Mutating a minibinder against SoxR

The target is SoxR, a redox-sensitive transcriptional activator of the MerR family, from Bradyrhizobium.

Target sequence: MELPNRSRMNLAGQYACPEWTWPADELIHIREMSERTSVPASALRYYEKLGLITSERETRESQRRYSKSTFYKIILITLAQSAGFNLDEIAEQLRNLPDIHPLPPKVWGPLHKIWERRIDQRVAELRQLKINLRRCTREASR

Starting minibinder sequence: SLEELYEQFRDAVNEFFDALDEISRRADDDGDGDDRDREDAFDDLFQKFMDLKRLEKRIQEALQ

A model of the two together, with the target as the first chain:
């Protein structure tokens, strides 16, 4: 059987996107997770302290290792922060996800609505600020 | 404009959640699944994530 050697797959049979290329069933170290997510290792340790993610260690002195499912949680945390949520809000969103993997489609709808509402609020605030600034600059120009 | 960047970010968030739904839907329907179909869904999710990160970077730059 001919294995795909194409640029779309790595040696472990995953997609050929460098940031996401490692075996799905293999744990990766905190340094590699930090590189692939662009999240500092200190932030990853902080997320773990808050209970947002979990790692595996053989001893307290061993480096932390993370699953690919934890990678997706880290991605969600960073995107939620970009959408304007604080970590307490993110913890509540993650807590509301069922402990079933892979997650069923129904779980994303409520989360998606929460994100849409927050972003729509931000857009509305920016529109109002733009209106107010135009009024200020016109009056100052007098 | 920062408003336009946030509107693009909202649209990209919608696309990202659509890709998440597809990942979950294919996991439920994996009895006859082709690994290529699942890999294509992950590739799409990855692309949507990268779109969001690029927009986030542009928003942060506009806020400076």
């Amino acid at each position: 059987m001919e294995l795909p050697n194409r640029s779309r797959m790595n040696l472990a049979g995953q997609y050929a996107c460098p940031e996401w290329t490692w075996p799905a069933d293999e744990l990766i170290h905190i340094r590699e997770m930090s590189e692939r997510t662009s999240v500092p290792a200190s932030a990853l340790r902080y997320y773990e302290k808050l209970g947002l993610i979990t790692s595996e260690r053989e001893t307290r002195e061993s480096q932390r290792r993370y699953s690919k499912s934890t990678f997706y949680k880290i991605i969600l945390i960073t995107l939620a922060q970009s959408a304007g949520f604080n970590l307490d809000e993110i913890a509540e969103q993650l807590r509301n996800l069922p402990d079933i993997h892979p997650l069923p489609p129904k779980v994303w709808g409520p989360l998606h609505k929460i994100w849409e509402r927050r972003i729509d609020q931000r857009v509305a605030e920016l529109r109002q600020l733009k209106i107010n600034l135009r009024r200020c600059t016109r009056e100052a120009s007098r | 404009s920062l408003e336009e960047l946030y509107e693009q970010f909202r649209d990209a968030v919608n696309e990202f959640f659509d890709a998440l739904d597809e990942i979950s839907r294919r996991a439920d329907d994996d009895g006859d699944g082709d690994d290529r179909d699942r890999e294509d869904a992950f590739d799409d999710l990855f692309q949507k994530f990268m779109d969001l990160k690029r927009l986030e970077k542009r928003i942060q730059e506009a806020l400076q």

All structures and binding outcomes here are computed, not measured.

We begin with N14->V in the binder's first helix, and predicted binding is diminished. N14 both rests against the target's H112 and forms a hydrogen bond with it. Valine keeps the contact but has no polar group to make the bond, which probably accounts for the loss. We keep the starting design.

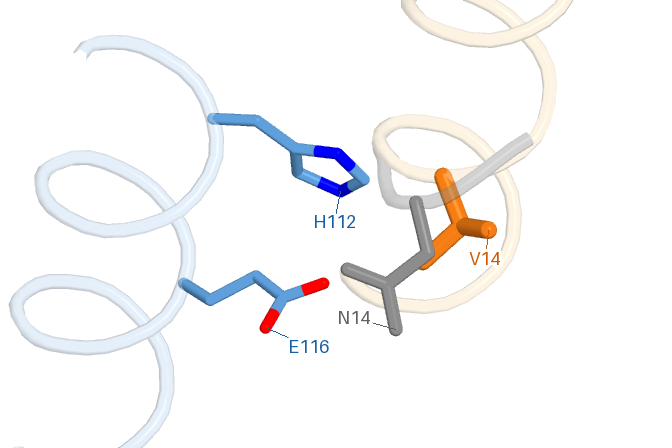
Binder mutation N14->V near target H112 and E116, with the old side chain in gray, the new one in orange and target residues in blue. Only one of the repeated predictions is pictured each time, with dashes for its possible hydrogen bonds; the description keeps to bonds found in a majority of the models.

The next design pairs V13->L in the first helix with E56->V in the second. Predicted affinity falls below that of the starting design. V13 lies against the target's W115 and I119, and E56 against its S82. The mutant cannot be placed reliably on the target, so its contacts are unknown and neither mutation can be singled out. Both are dropped.

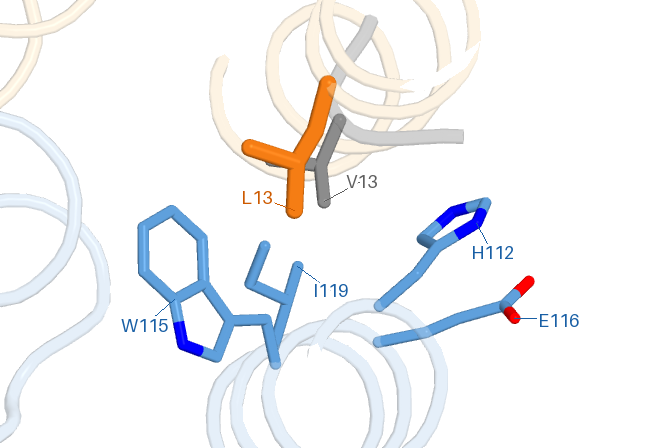
Binder mutation V13->L with target H112, W115, E116 and I119.

With D21->E in the first helix, predicted binding improves. Aspartate and glutamate both touch the target's W108, and elsewhere the binder's F42 gains contact with target K68. Glutamate keeps the charge, reaches farther and generally suits a helix better, any of which might help, though the contacts do not settle the cause. This becomes the best design so far.

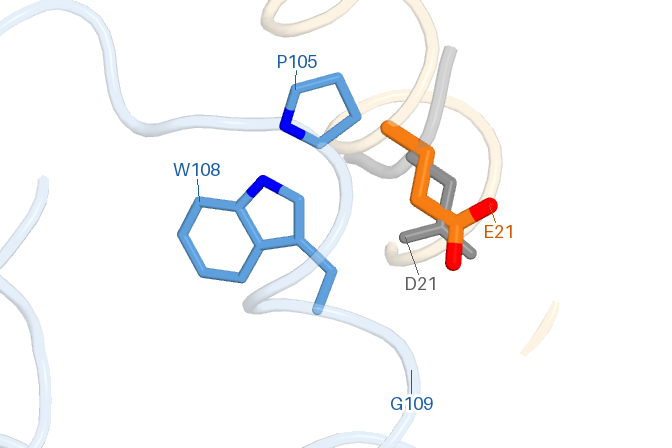
Binder mutation D21->E with target P105, W108 and G109.

Adding S24->M, farther along that helix, leaves predicted binding greatly diminished. The binder's serine sits against target P105 and makes hydrogen bonds to W108 and the backbone of L103. Methionine is much longer and lacks the hydroxyl. The model gives no dependable placement for the mutant, but lost bonds and crowding are both plausible causes. S24 stays.

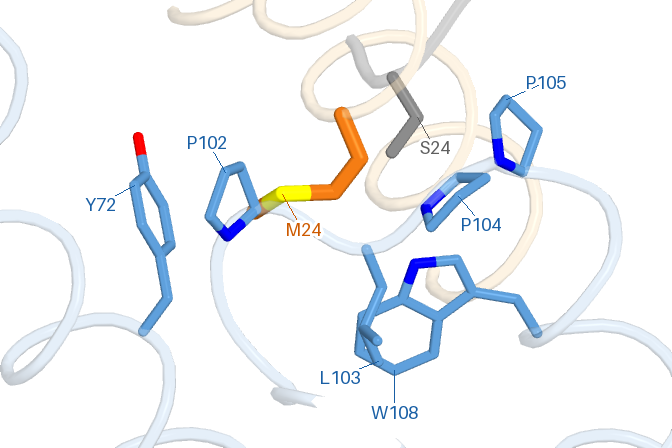
Binder mutation S24->M with target P102, L103, P104, P105 and W108.

After E7->L and F49->H, one in each helix, predicted affinity stands about level with the best design so far. Leucine gives up the salt bridge from E7 to target R127 and touches V123 instead. Histidine keeps only I75 of the target residues that F49 contacts, T37, I75 and L79. The binder's F42 also trades target K68 for W20. Gains and losses may cancel, and neither mutation is kept.

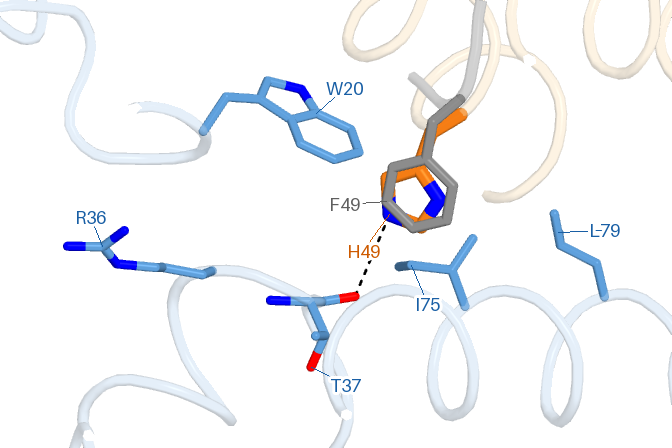
Binder mutation F49->H with target T37, I75 and L79.

For V13->Q together with F17->L, both in the first helix, predicted binding deteriorates sharply. F17 nestles among the target's W108, L111, H112 and W115, and V13 adjoins it at W115. The mutant's binding geometry is uncertain. A polar side chain and a smaller, nonaromatic one could each suit this largely hydrophobic surface poorly, but their effects cannot be separated. We discard both.

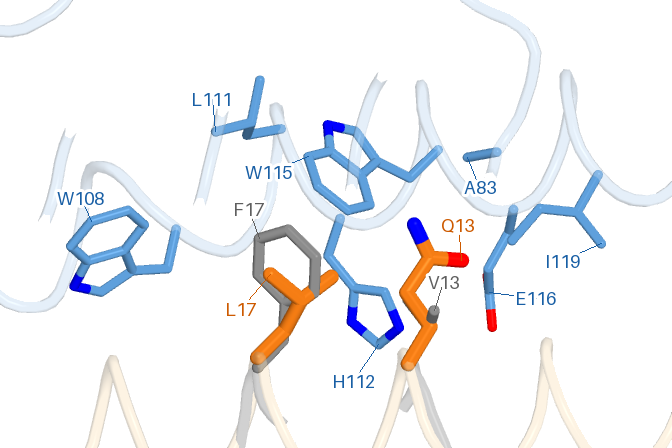
Binder mutations F17->L and V13->Q, overlaid on the earlier design's pose, with target W108, L111, H112, W115 and I119.

The mutation F42->L in the second helix leaves predicted binding roughly preserved. Phenylalanine rests on the target's K68 and Y72, whereas leucine only grazes these and W20. The ring's contacts therefore seem to contribute little in this design. With nothing gained, F42 remains.

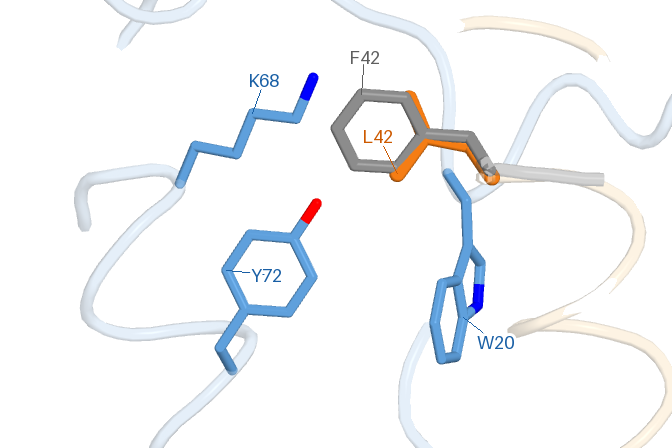
Binder mutation F42->L with target W20, K68 and Y72.

After S24->A, predicted affinity stands far below that of the best design so far. Alanine fits against the target's P104 and P105, but the hydrogen bonds to L103 and W108 are gone. This comparison is useful because alanine simply removes serine's hydroxyl. Crowding cannot readily explain the loss, which points to the bonds themselves. We keep serine.

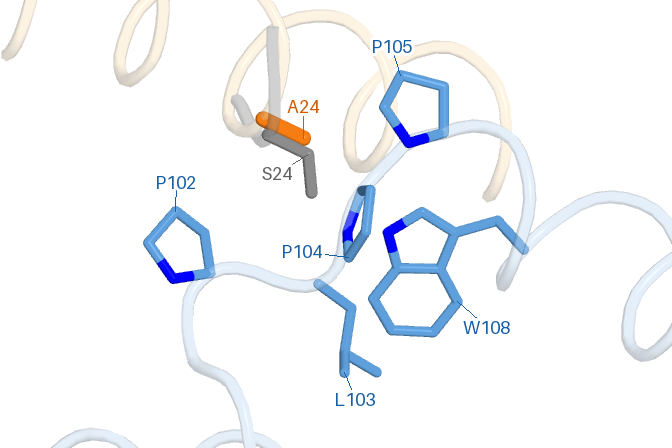
Binder mutation S24->A with target L103, P104, P105 and W108.

With S24->I, predicted binding deteriorates steeply, and no reliable complex emerges. Isoleucine puts a branched hydrocarbon where serine bonds to the target's L103 backbone and W108. Like alanine and methionine, it cannot replace those bonds, the simplest explanation for all three results. The mutation is dropped.

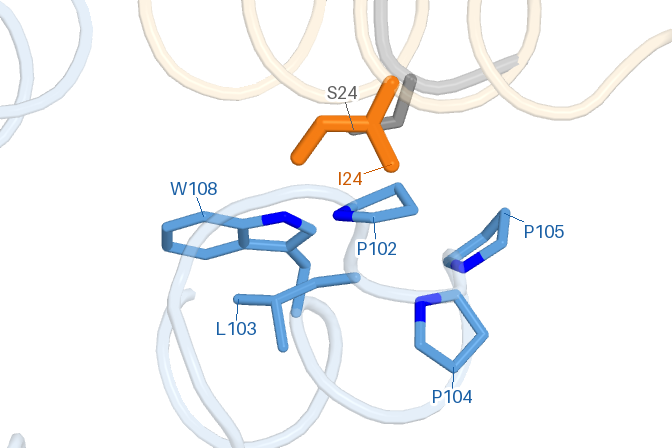
Binder mutation S24->I with target L103, P104, P105 and W108.

In the V13->M mutant, predicted binding is essentially preserved. Methionine keeps valine's contact with target W115 and exchanges I119 for E116, while the binder's D28 comes to touch target P105. The position can evidently hold a longer, flexible nonpolar side chain, so size alone is unlikely to explain the earlier V13->L double mutant. We continue with valine.

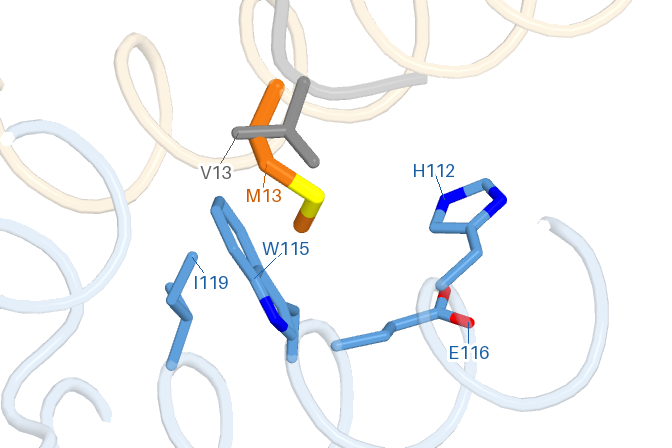
Binder mutation V13->M with target W115, E116 and I119.

After K53->L in the second helix, predicted affinity drops below the best design so far. Lysine donates a hydrogen bond to target T78, while leucine merely brushes T78 and S82. Binder E56 also loses a hydrogen bond to target S82, and binder E21 and F42 lose their contacts with W108 and K68. Lysine's long reach and polar tip may help seat the binder, and it stays.

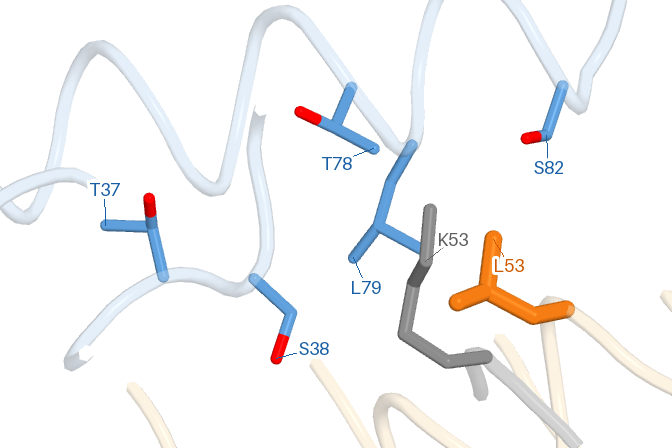
Binder mutation K53->L with target T78, L79 and S82.

With F17->Y, predicted binding deteriorates severely. Tyrosine adds only a hydroxyl to the ring that sits among the target's W108, L111, H112 and W115, yet the model no longer finds a convincing arrangement. The site may have neither room nor a bonding partner for that group. F17 is retained.

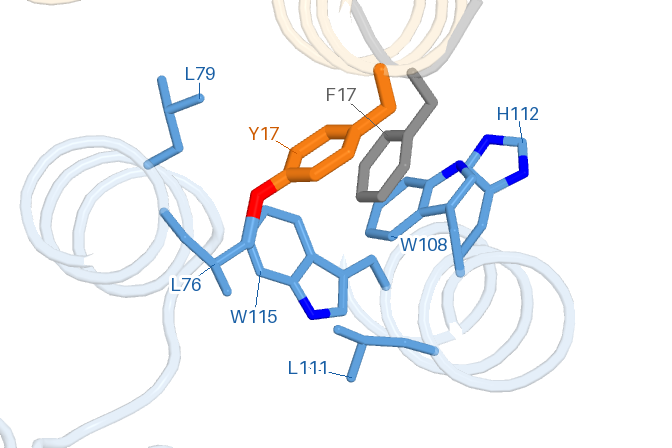
Binder mutation F17->Y with target W108, L111, H112 and W115.

Combining R10->N with F17->I in the first helix leaves predicted binding much diminished, with no trustworthy contacts to inspect. R10 lies along target I119 and forms a salt bridge with D120, which the short, neutral asparagine cannot reproduce. Isoleucine removes the ring that meets target W108 and W115. Either change could be responsible, and both are dropped.

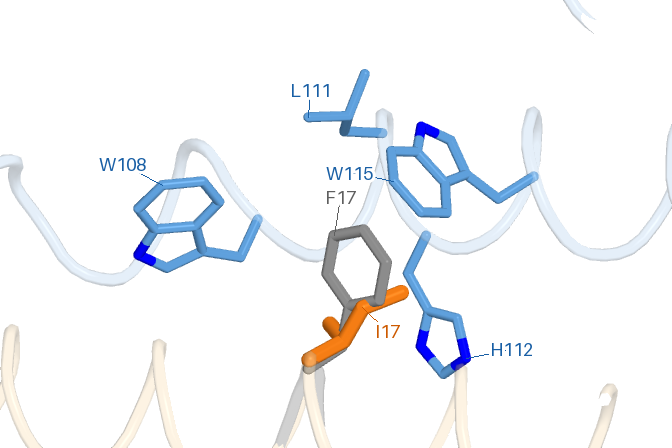
Binder mutation F17->I, overlaid on the earlier design's pose, with target W108, L111, H112 and W115.

After F49->Y and E56->H in the second helix, predicted affinity rises above the best design so far. Tyrosine preserves the ring's contacts with target T37, I75 and L79 and adds a hydrogen bond to the T37 backbone. Histidine, like glutamate, touches and bonds to target S82. Binder K53 also gains a bond to the target's S38 backbone, and binder F42 reaches target W20. The tyrosine bond is an appealing explanation, but neither mutation is tested alone. Both join E21 in the best design so far.

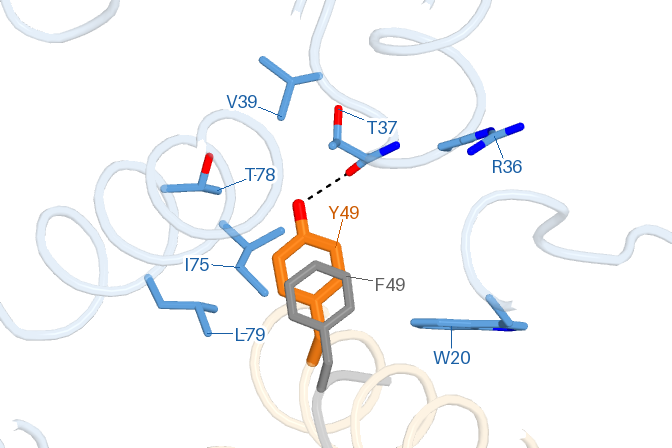
Binder mutation F49->Y with target T37, I75 and L79.

With D43->G, also in the second helix, predicted binding improves. Aspartate only skims target W20, and glycine is similarly slight in its contact with E19 and W20. The neighboring binder residue F42, however, gains contacts with target T21 and W22. Removing the side chain may let this target loop settle closer, or ease repulsion from E19. We carry G43 forward.

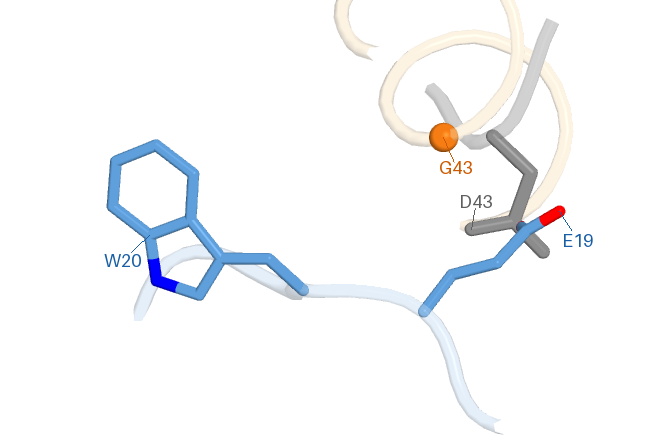
Binder mutation D43->G with target E19 and W20.

Trying S24->M on this updated binder leaves predicted binding greatly diminished. This time methionine can be placed, lying against the target's Y72, P102 and W108. Serine's hydrogen bonds to L103 and W108 disappear, along with its contacts with P104 and P105. Nonpolar contact apparently cannot make up for those bonds, and S24 stays.

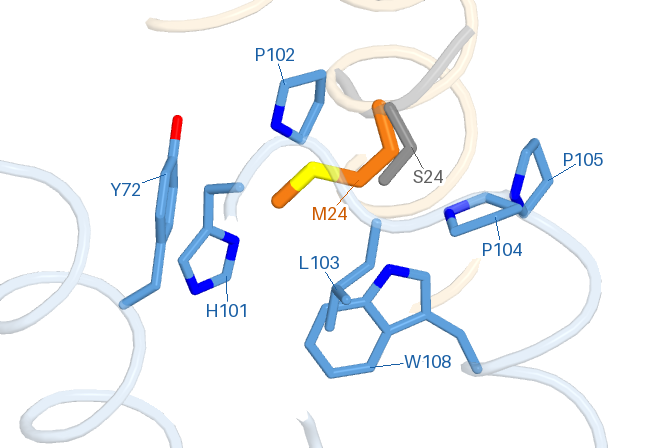
Binder mutation S24->M with target Y72, P102, L103, P104, P105 and W108.

The best design overall carries D21->E, D43->G, F49->Y and E56->H. It is predicted to bind far better than the starting design, and its interface is modelled with confidence.

Final minibinder sequence: SLEELYEQFRDAVNEFFDALEEISRRADDDGDGDDRDREDAFGDLFQKYMDLKRLHKRIQEALQ

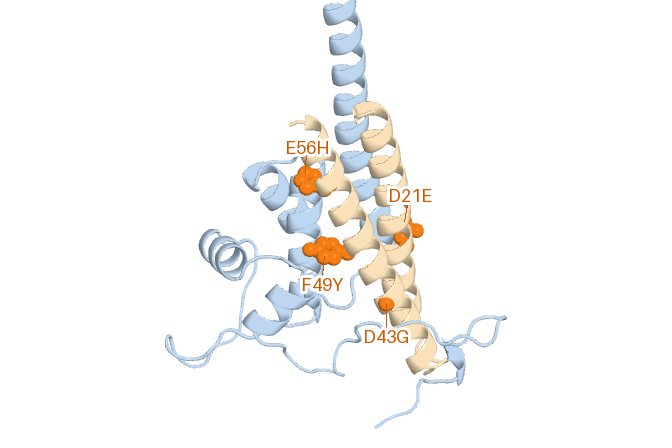
The final complex, with the target in pale blue, the binder in pale orange and side chains that differ from the start as orange spheres.

Against SoxR, the predictions favor two features of the binder's first helix most strongly: serine at position 24, bonding to the target's L103 backbone and W108, and phenylalanine at 17, among target W108, L111, H112 and W115. Around these, they favor asparagine at 14 for its bond to target H112, glutamate at 21 beside target W108, and valine or methionine at 13. Binder E3, E7 and R10 supply salt bridges to target K130, R127 and D120, though none is tested alone.

In the second helix, the predictions favor lysine at 53, glycine at 43 beside the target's W20 loop, and the pairing of Y49 and H56, which meet target T37 and S82. Position 42 tolerates leucine as well as phenylalanine, at least before its additional loop contacts form. The changes to avoid are tyrosine at 17 and nonpolar replacements for the hydrogen-bonding side chains at 14, 53 and especially 24.